A helical surface that mixes leucines and alanines with amide and charged side chains asks a binder to cover hydrocarbon without stranding polar groups. Here that surface belongs to a response regulatory domain-containing protein from Eubacteriales, and the binder is a nanobody, numbered sequentially along its chain. All structures and effects come from computed models assessed at the interface, and none is measured.

Target: MRRIVLDAQYSVMTSALTMALKHGRPDFQVQNAGPKTKDIVKLCRSCRADVLLLEVCPHPPRTLQDRLLLANDLRDVCPHCKTVLLVDEAEYPELATAVCLAKKDHIVDDFVYASVSPAYLSAMMDTL

Starting nanobody: EVQLVESGGGLVQAGGSLRLSCVASGITLDNNAMAWYRQPPGNERDWVATIFVGGTIYADSVKGRFTVSRDNAKNTLYLQMNSLEPEDTATYYCWDYTNLIWGQGTLVTVSS

This is the structural model for those sequences.
């Protein structure tokens, strides 16, 4: 069983991500967070989240800067929680490059593109 | 208009020290996550170090020798490089994760 907290900009995206995460893995516990960093950190701590999945876009409060600050805060409070960024590489190719750099810099644990298959996403969540 | 400009590079003997500066104009560095990268001649850019509000992380090859700092009043990011080795020869770039921009680069040459 994996405990996953996610935050995405639109409810249709959170629903799609929840469905994709539970594809073949109905045992995953998925909770949606709001956009506020302190609320996300509190939720991760209270549910003992294994993975935090965060959509990144060019606009506050979900910019790359916002998410990197959040990942840094989480490191202190929930050191076992892995942080994964999700980015729409087709819509925001420059942002996707920066997300890749953030993974290479060890600021976040991994990333996925919005084009990711449900099976790949579930497998990644299980192996982090 | 909006740019990052590195300076402080040059020729230095092995074992020596240099301090690089990255000055921002048209933007404010503030608490942005910032990084230093380097590109050895004929090679890809390699990560050197990243600084956030909460701390700094370094590539293994530079730990203990390089230090990143910033001065927000001067809108400047610094890289202090000590105990330089010929393998540190590269063009050094700064990177701003918030504004998604690279600096122009400053060349460091370490001779034996």
């Amino acid at each position: 069983m994996r405990r996953i907290v996610l935050d995405a900009q639109y409810s249709v995206m959170t629903s799609a991500l929840t469905m994709a995460l539970k594809h073949g893995r109905p045992d995953f516990q998925v909770q949606n967070a709001g956009p506020k960093t302190k609320d996300i950190v509190k939720l991760c701590r209270s549910c003992r989240a294994d993975v935090l999945l965060l959509e990144v876009c060019p606009h506050p409060p979900r910019t790359l800067q916002d998410r990197l600050l959040l990942a840094n805060d989480l490191r202190d409070v929930c050191p076992h929680c892995k942080t994964v960024l999700l980015v729409d590489e087709a819509e925001y190719p420059e942002l996707a490059t920066a997300v890749c750099l953030a993974k290479k810099d060890h600021i976040v644990d991994d990333f996925v593109y919005a084009s990711v298959s449900p099976a790949y996403l579930s497998a990644m969540m299980d192996t982090l | 208009e909006v740019q990052l400009v590195e300076s402080g590079g040059g020729l230095v003997q092995a074992g020596g020290s240099l301090r690089l500066s990255c000055v921002a104009s048209g933007i404010t560095l503030d608490n942005n996550a910032m990084a230093w990268y380097r590109q050895p001649p004929g090679n890809e850019r390699d990560w050197v170090a990243t600084i956030f509000v909460g701390g700094t992380i370094y590539a293994d090859s530079v730990k203990g020798r390089f230090t990143v700092s910033r001065d927000n009043a001067k809108n400047t990011l610094y890289l202090q490089m000590n105990s330089l080795e010929p393998e540190d020869t590269a063009t050094y770039y700064c990177w701003d994760y918030t504004n998604l921009i690279w600096g122009q680069g400053t060349l460091v040459t370490v001779s034996s």

Each variant is compared with the reference, the best design so far. The first combines Trp95Gln and Leu100Phe in CDR3 and is predicted to weaken binding. In the starting nanobody, Trp95 lies against target Ala98 and Leu101, and Leu100 meets target Leu95. Glutamine gives up a broad nonpolar face while phenylalanine adds bulk, but without a reliable pose either could be responsible.

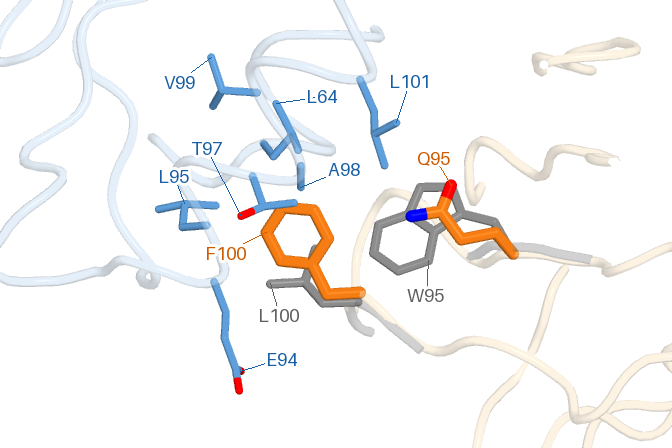
Leu100Phe and Trp95Gln overlaid on the reference pose, with old side chains gray, new ones orange and target residues, including Leu95, Ala98 and Leu101, blue. Only one of the repeated predictions is pictured each time, with dashes for its possible hydrogen bonds; only those that persist from model to model count as bonds in the text.

Asn31Ala, in CDR1, leaves predicted binding essentially unchanged and is not kept. Asn31 hydrogen-bonds to target Gln65 through its backbone, which may make the side chain dispensable, although the variant's placement is uncertain.

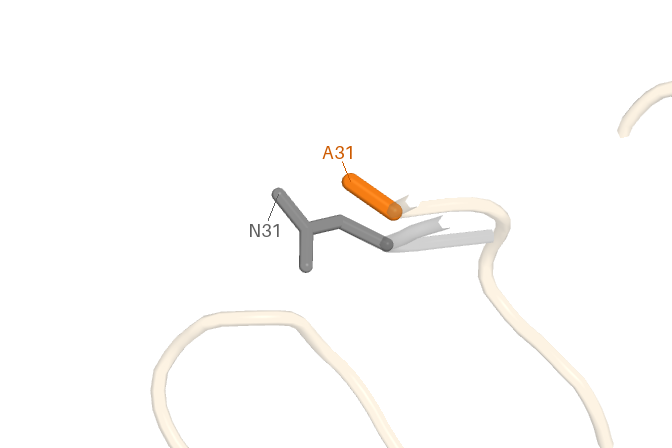
Asn31Ala, with no target residue near enough to draw.

Together, Asn31Val, Ala33Asn and Tyr97His are disfavored by the calculation. Binder positions 31 and 33 both hold target Gln65 by backbone hydrogen bonds. Tyr97, in CDR3, nestles among target Leu68, Leu101, Ala102 and Ile107, hydrogen-bonding to Asp105 and the backbone of Leu101 and Ala102. The shorter histidine may not span this pocket, but no dependable structure emerges and the mutations cannot be separated.

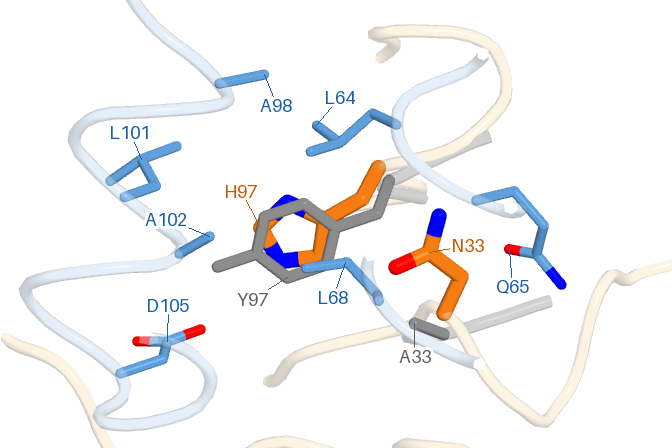
Tyr97His and Ala33Asn overlaid on the reference pose, near target Gln65, Leu68 and Asp105.

Tyr97Asn alone is also predicted to weaken binding. Its pose is unresolved, but a small amide probably cannot both cover the target's leucines and reach Asp105 as tyrosine does.

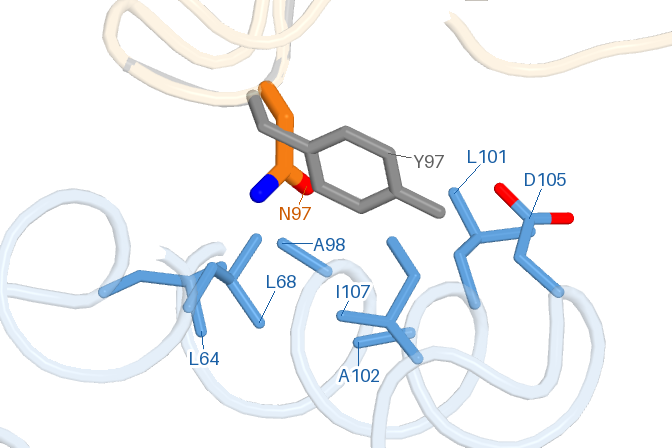
Tyr97Asn overlaid on the reference pose, among target Leu68, Leu101, Ala102 and Asp105.

The calculation disfavors Tyr97Ser. Serine retains a hydroxyl but lacks the ring that carries it toward target Asp105. The model is too uncertain to show new contacts, though an underfilled pocket is a reasonable inference.

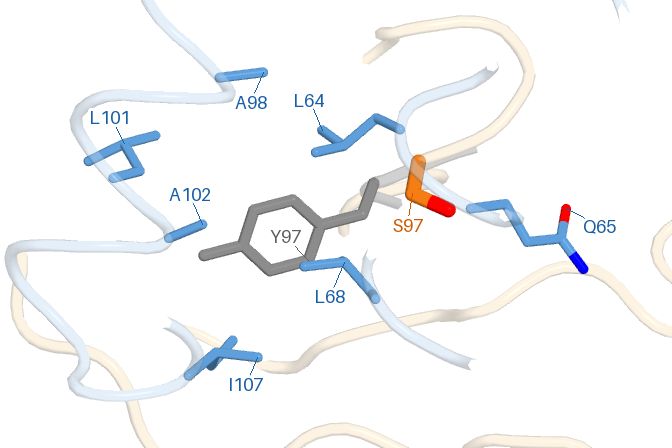
Tyr97Ser beside target Leu68, Leu101, Ala102 and Ile107.

In CDR2, Phe52Asn, Gly54Ser and Ile57Phe jointly weaken predicted binding. In the reference, Phe52 rests on target Asn72 and Ile107, Gly54 grazes target Asn72, and Ile57 meets target His106. Losing the aromatic cover at position 52 could matter, as could crowding from the larger replacements. No trustworthy pose distinguishes these possibilities.

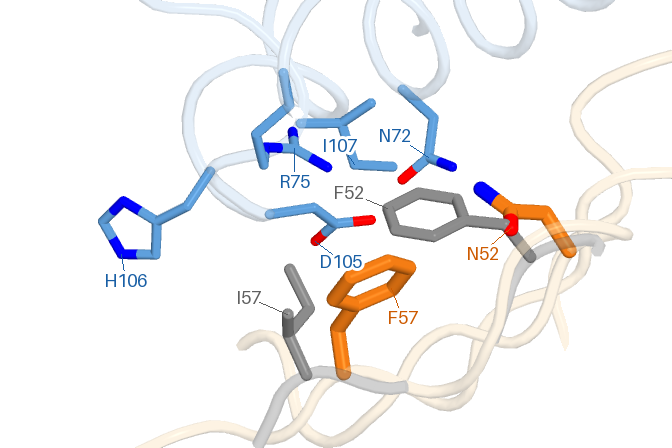
Ile57Phe and Phe52Asn near target Asn72, His106 and Ile107.

Gly55Ser with Thr98Gln is predicted to strengthen binding greatly, and this variant becomes the reference. In CDR2, Ser55 makes a hydrogen bond to target Asn72 where glycine had no lasting contact. In CDR3, Gln98 stays against target Gln65 but loses threonine's hydrogen bond.

The surroundings adjust too. Binder Phe52 gains target Leu68 and Leu69, and framework Tyr37 settles against target Asp105. Meanwhile, binder Thr50 loses its hydrogen bond to Asp105, and binder Val53 and Tyr97 lose their packing with target Leu69 and Leu101, respectively. The serine bond and the repacking plausibly outweigh these losses, but neither mutation is tested alone.

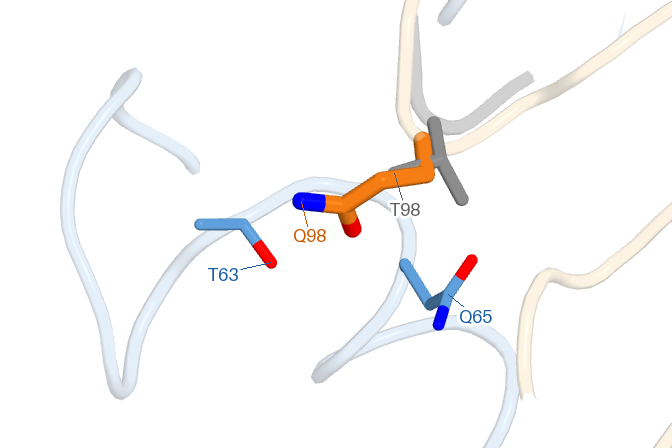
Thr98Gln beside target Thr63 and Gln65.

Pairing Ser55Asp with Tyr97Leu is strongly disfavored by the calculation. A charge replaces the hydroxyl that bonds to target Asn72, and a branched chain replaces the ring lying among target Leu64, Leu68, Ala102 and Ile107. Hydrophobicity alone may be insufficient at position 97, although the accompanying mutation and an unsettled pose leave that open.

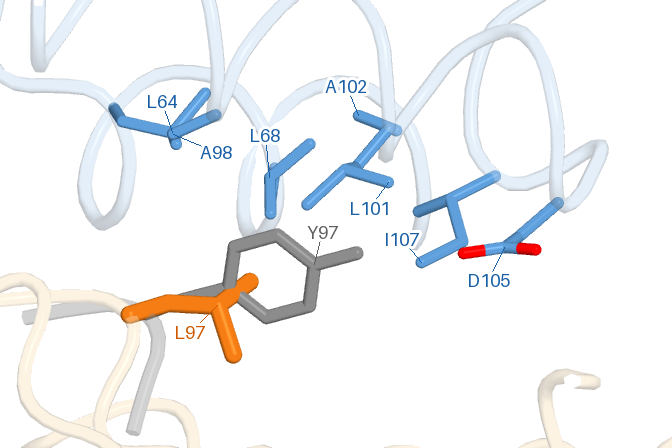
Tyr97Leu among target Leu64, Leu68, Ala102 and Ile107.

For Tyr97Met with Gln98Lys, predicted binding is much weaker. Flexible methionine has neither tyrosine's flat face nor its hydroxyl, and lysine puts a charge at the position facing target Gln65. The variant cannot be placed reliably, but the earlier single mutations make the missing tyrosine the likelier cause.

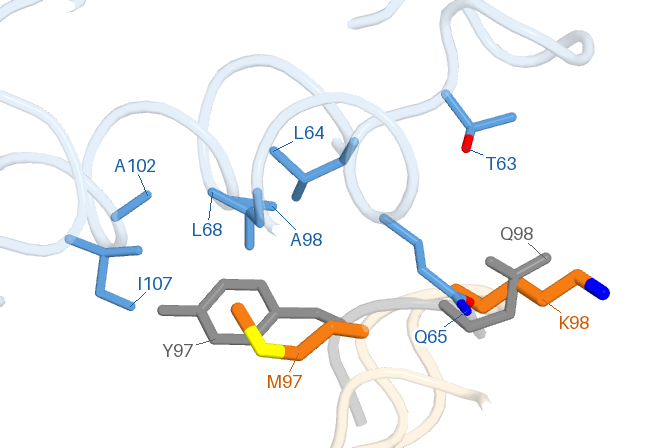
Tyr97Met and Gln98Lys near target Leu64, Gln65, Leu68 and Ile107.

Val53Pro, in CDR2, is favored by the calculation and carried forward. Valine only brushes target Leu69, whereas proline sits against it. The compact ring seems to suit this nonpolar spot and may also steady the loop. The gain comes despite lost packing between binder Trp95 and target Leu101, and between binder Tyr97 and target Leu64.

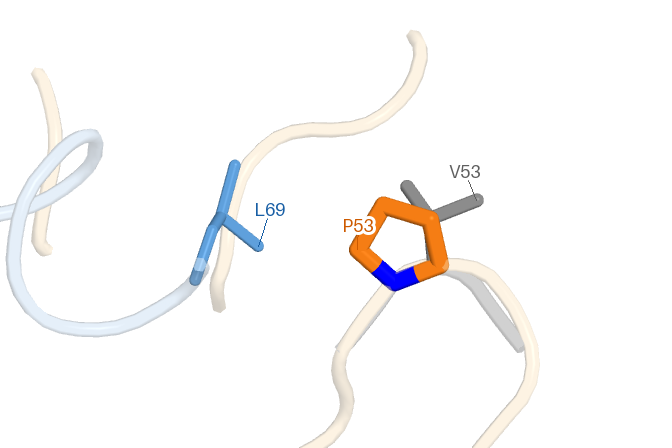
Val53Pro beside target Leu69.

Ala33Ile is predicted to strengthen binding and joins the reference. The backbone hydrogen bond to target Gln65 persists, while the larger side chain now reaches target Gln65, Leu68 and Leu69, apparently filling space that a methyl group leaves open. Elsewhere, binder Trp47 and Thr50 gain hydrogen bonds to target Asp105 and Trp47 meets target His106, though binder Phe52 leaves target Leu68.

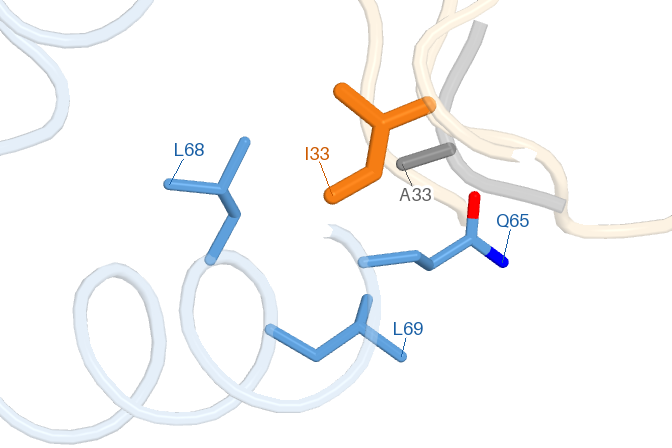
Ala33Ile with target Gln65, Leu68 and Leu69.

With Tyr97Asp, predicted binding weakens sharply. In this reference, the tyrosine contacts target Leu64, Leu68, Leu101, Ala102, Asp105 and Ile107, with hydrogen bonds to Asp105 and the backbone of Leu101 and Ala102. Aspartate finds no consistent partner, and the nanobody adopts a different pose. Burying a carboxylate among leucines and beside another acid is probably too costly.

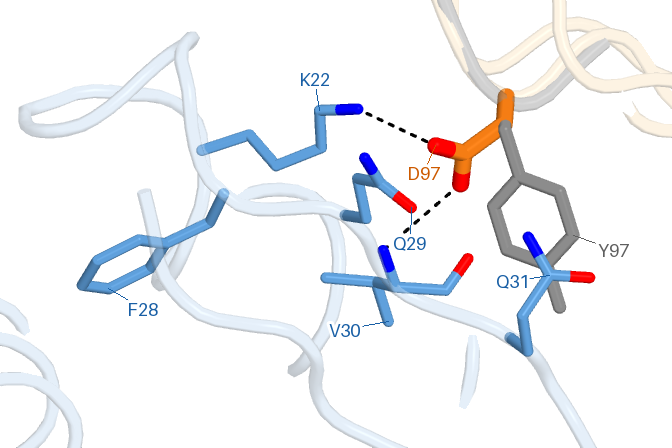
Tyr97Asp with the earlier binder overlaid on the new pose, near target Lys22, Phe28, Gln29, Val30 and Gln31.

The calculation favors the combination of Leu29Ile, Ile57Asn and Gln98Lys, and all three are kept. Position 29, in CDR1, has no stable target contact before or after. Ile57 skims target Arg75, Asp105 and Ile107, while Asn57 skims only Asp105. Lys98 remains against target Gln65 without the hydrogen bond that glutamine makes in this reference. At target Asp105, binder Thr50 gains packing and Tyr37 loses a hydrogen bond. These contacts do not explain the gain, but Lys98 is evidently tolerated here with Tyr97 intact.

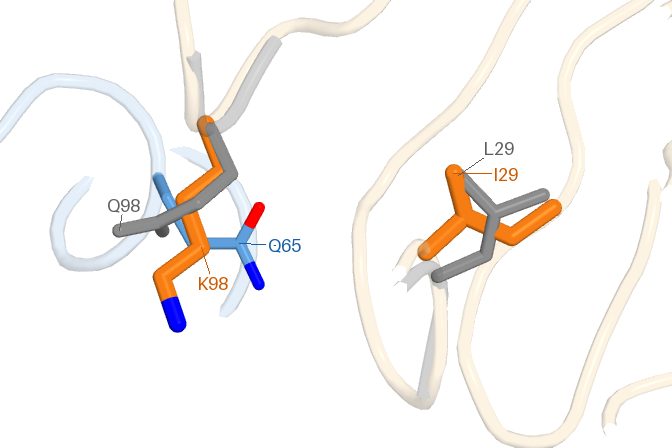
Gln98Lys and Leu29Ile, shown with target Gln65.

Tyr97Thr plus Lys98Arg is predicted to weaken binding substantially. Thr97 hydrogen-bonds to target Gln65 and touches Leu68 but abandons the rest of the pocket. Arg98 stays against Gln65 and adds a backbone hydrogen bond to it. Binder Tyr37 regains its bond to target Asp105, while Trp47 and Thr50 lose theirs and Trp47 leaves target His106. The extra bonds appear unable to compensate.

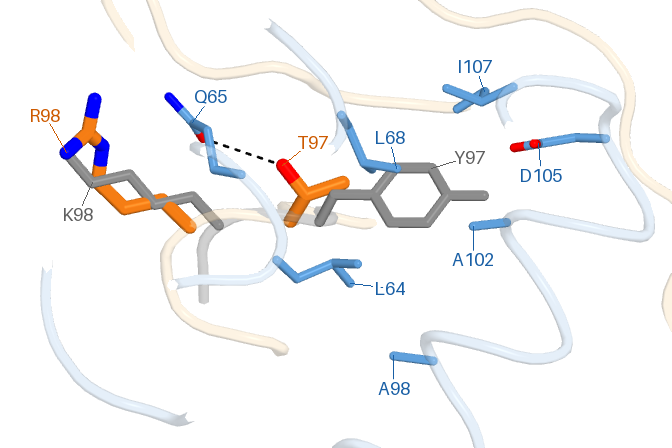
Tyr97Thr and Lys98Arg near target Gln65, Leu68, Ala102 and Asp105.

A variant carrying Pro53Ser, Ser55Lys and Tyr97Phe is heavily disfavored by the calculation. Ser53 loses proline's contact with target Leu69. Lys55 exchanges the hydrogen bond to target Asn72 for packing and forms a salt bridge with target Asp76. Phe97 preserves the nonpolar contacts of tyrosine but none of its hydrogen bonds. Binder Tyr37 also switches its bond from the target's Leu101 backbone to Asp105, against which binder Thr50 no longer packs. The result suggests that the tyrosine hydroxyl matters, although the CDR2 mutations may share the cost.

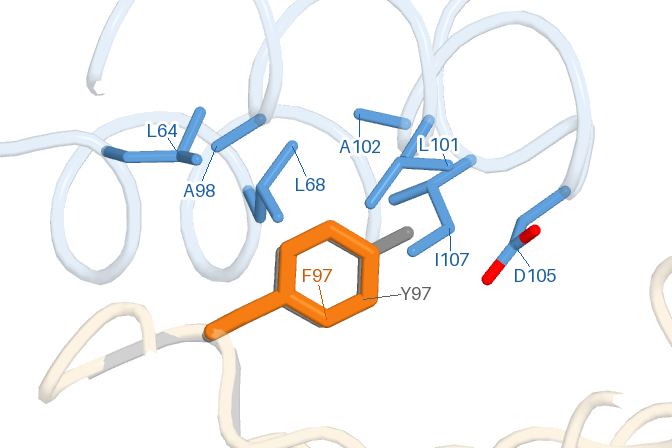
Tyr97Phe among target Leu68, Leu101, Ala102 and Asp105.

Ile33Ala with Leu100Asn gives far weaker predicted binding. Alanine removes the bulk that covers target Gln65, Leu68 and Leu69, and asparagine makes the partner of target Leu95 polar. Undoing a mutation favored on its own probably contributes, but the pose is uncertain and the share due to position 100 is unknown.

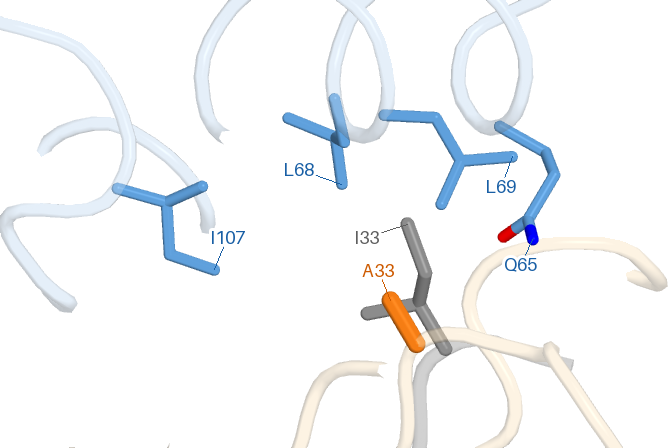
Ile33Ala near target Gln65, Leu68, Leu69 and Ile107.

The best design overall carries Leu29Ile, Ala33Ile, Val53Pro, Gly55Ser, Ile57Asn and Thr98Lys. It is predicted to bind far more strongly than the starting nanobody, and its interface is modelled with confidence.

Final nanobody: EVQLVESGGGLVQAGGSLRLSCVASGITIDNNIMAWYRQPPGNERDWVATIFPGSTNYADSVKGRFTVSRDNAKNTLYLQMNSLEPEDTATYYCWDYKNLIWGQGTLVTVSS

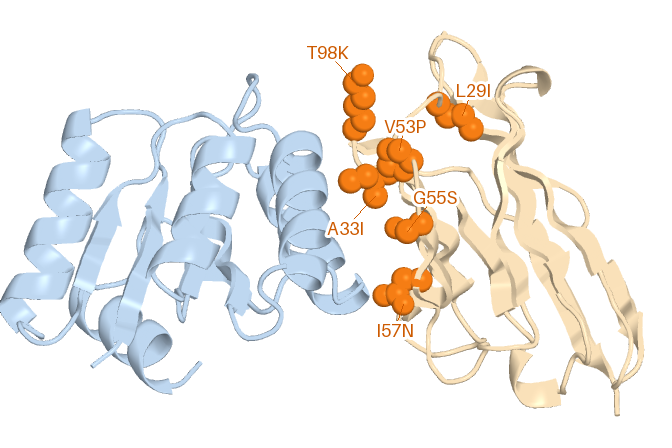
The whole final complex, with the target pale blue, the binder pale orange and side chains that differ from the start as orange spheres.

Against this target, the predictions favor above all a tyrosine at binder position 97, with a ring for the nonpolar pocket and a hydroxyl for target Asp105 and the nearby backbone. They also favor nonpolar side chains near target Leu69, where binder Ile33 and Pro53 are each supported by a single mutation. Serine at binder position 55 appears to suit target Asn72, though it is never tested alone. Position 98 stays against target Gln65 with several polar side chains, and position 31 contacts it through the backbone.

The favored designs retain the binder's Tyr37, Trp95 and Trp102 around target Leu101, Leu100 on target Leu95, Phe52 over target Asn72 and Ile107, and Trp47 and Thr50 near target Asp105. The calculations argue against replacing Tyr97, particularly with an acid, and more tentatively against making binder positions 52, 95 or 100 polar. Here, variants that gain a hydrogen bond or salt bridge while giving up the tyrosine's contacts remain disfavored.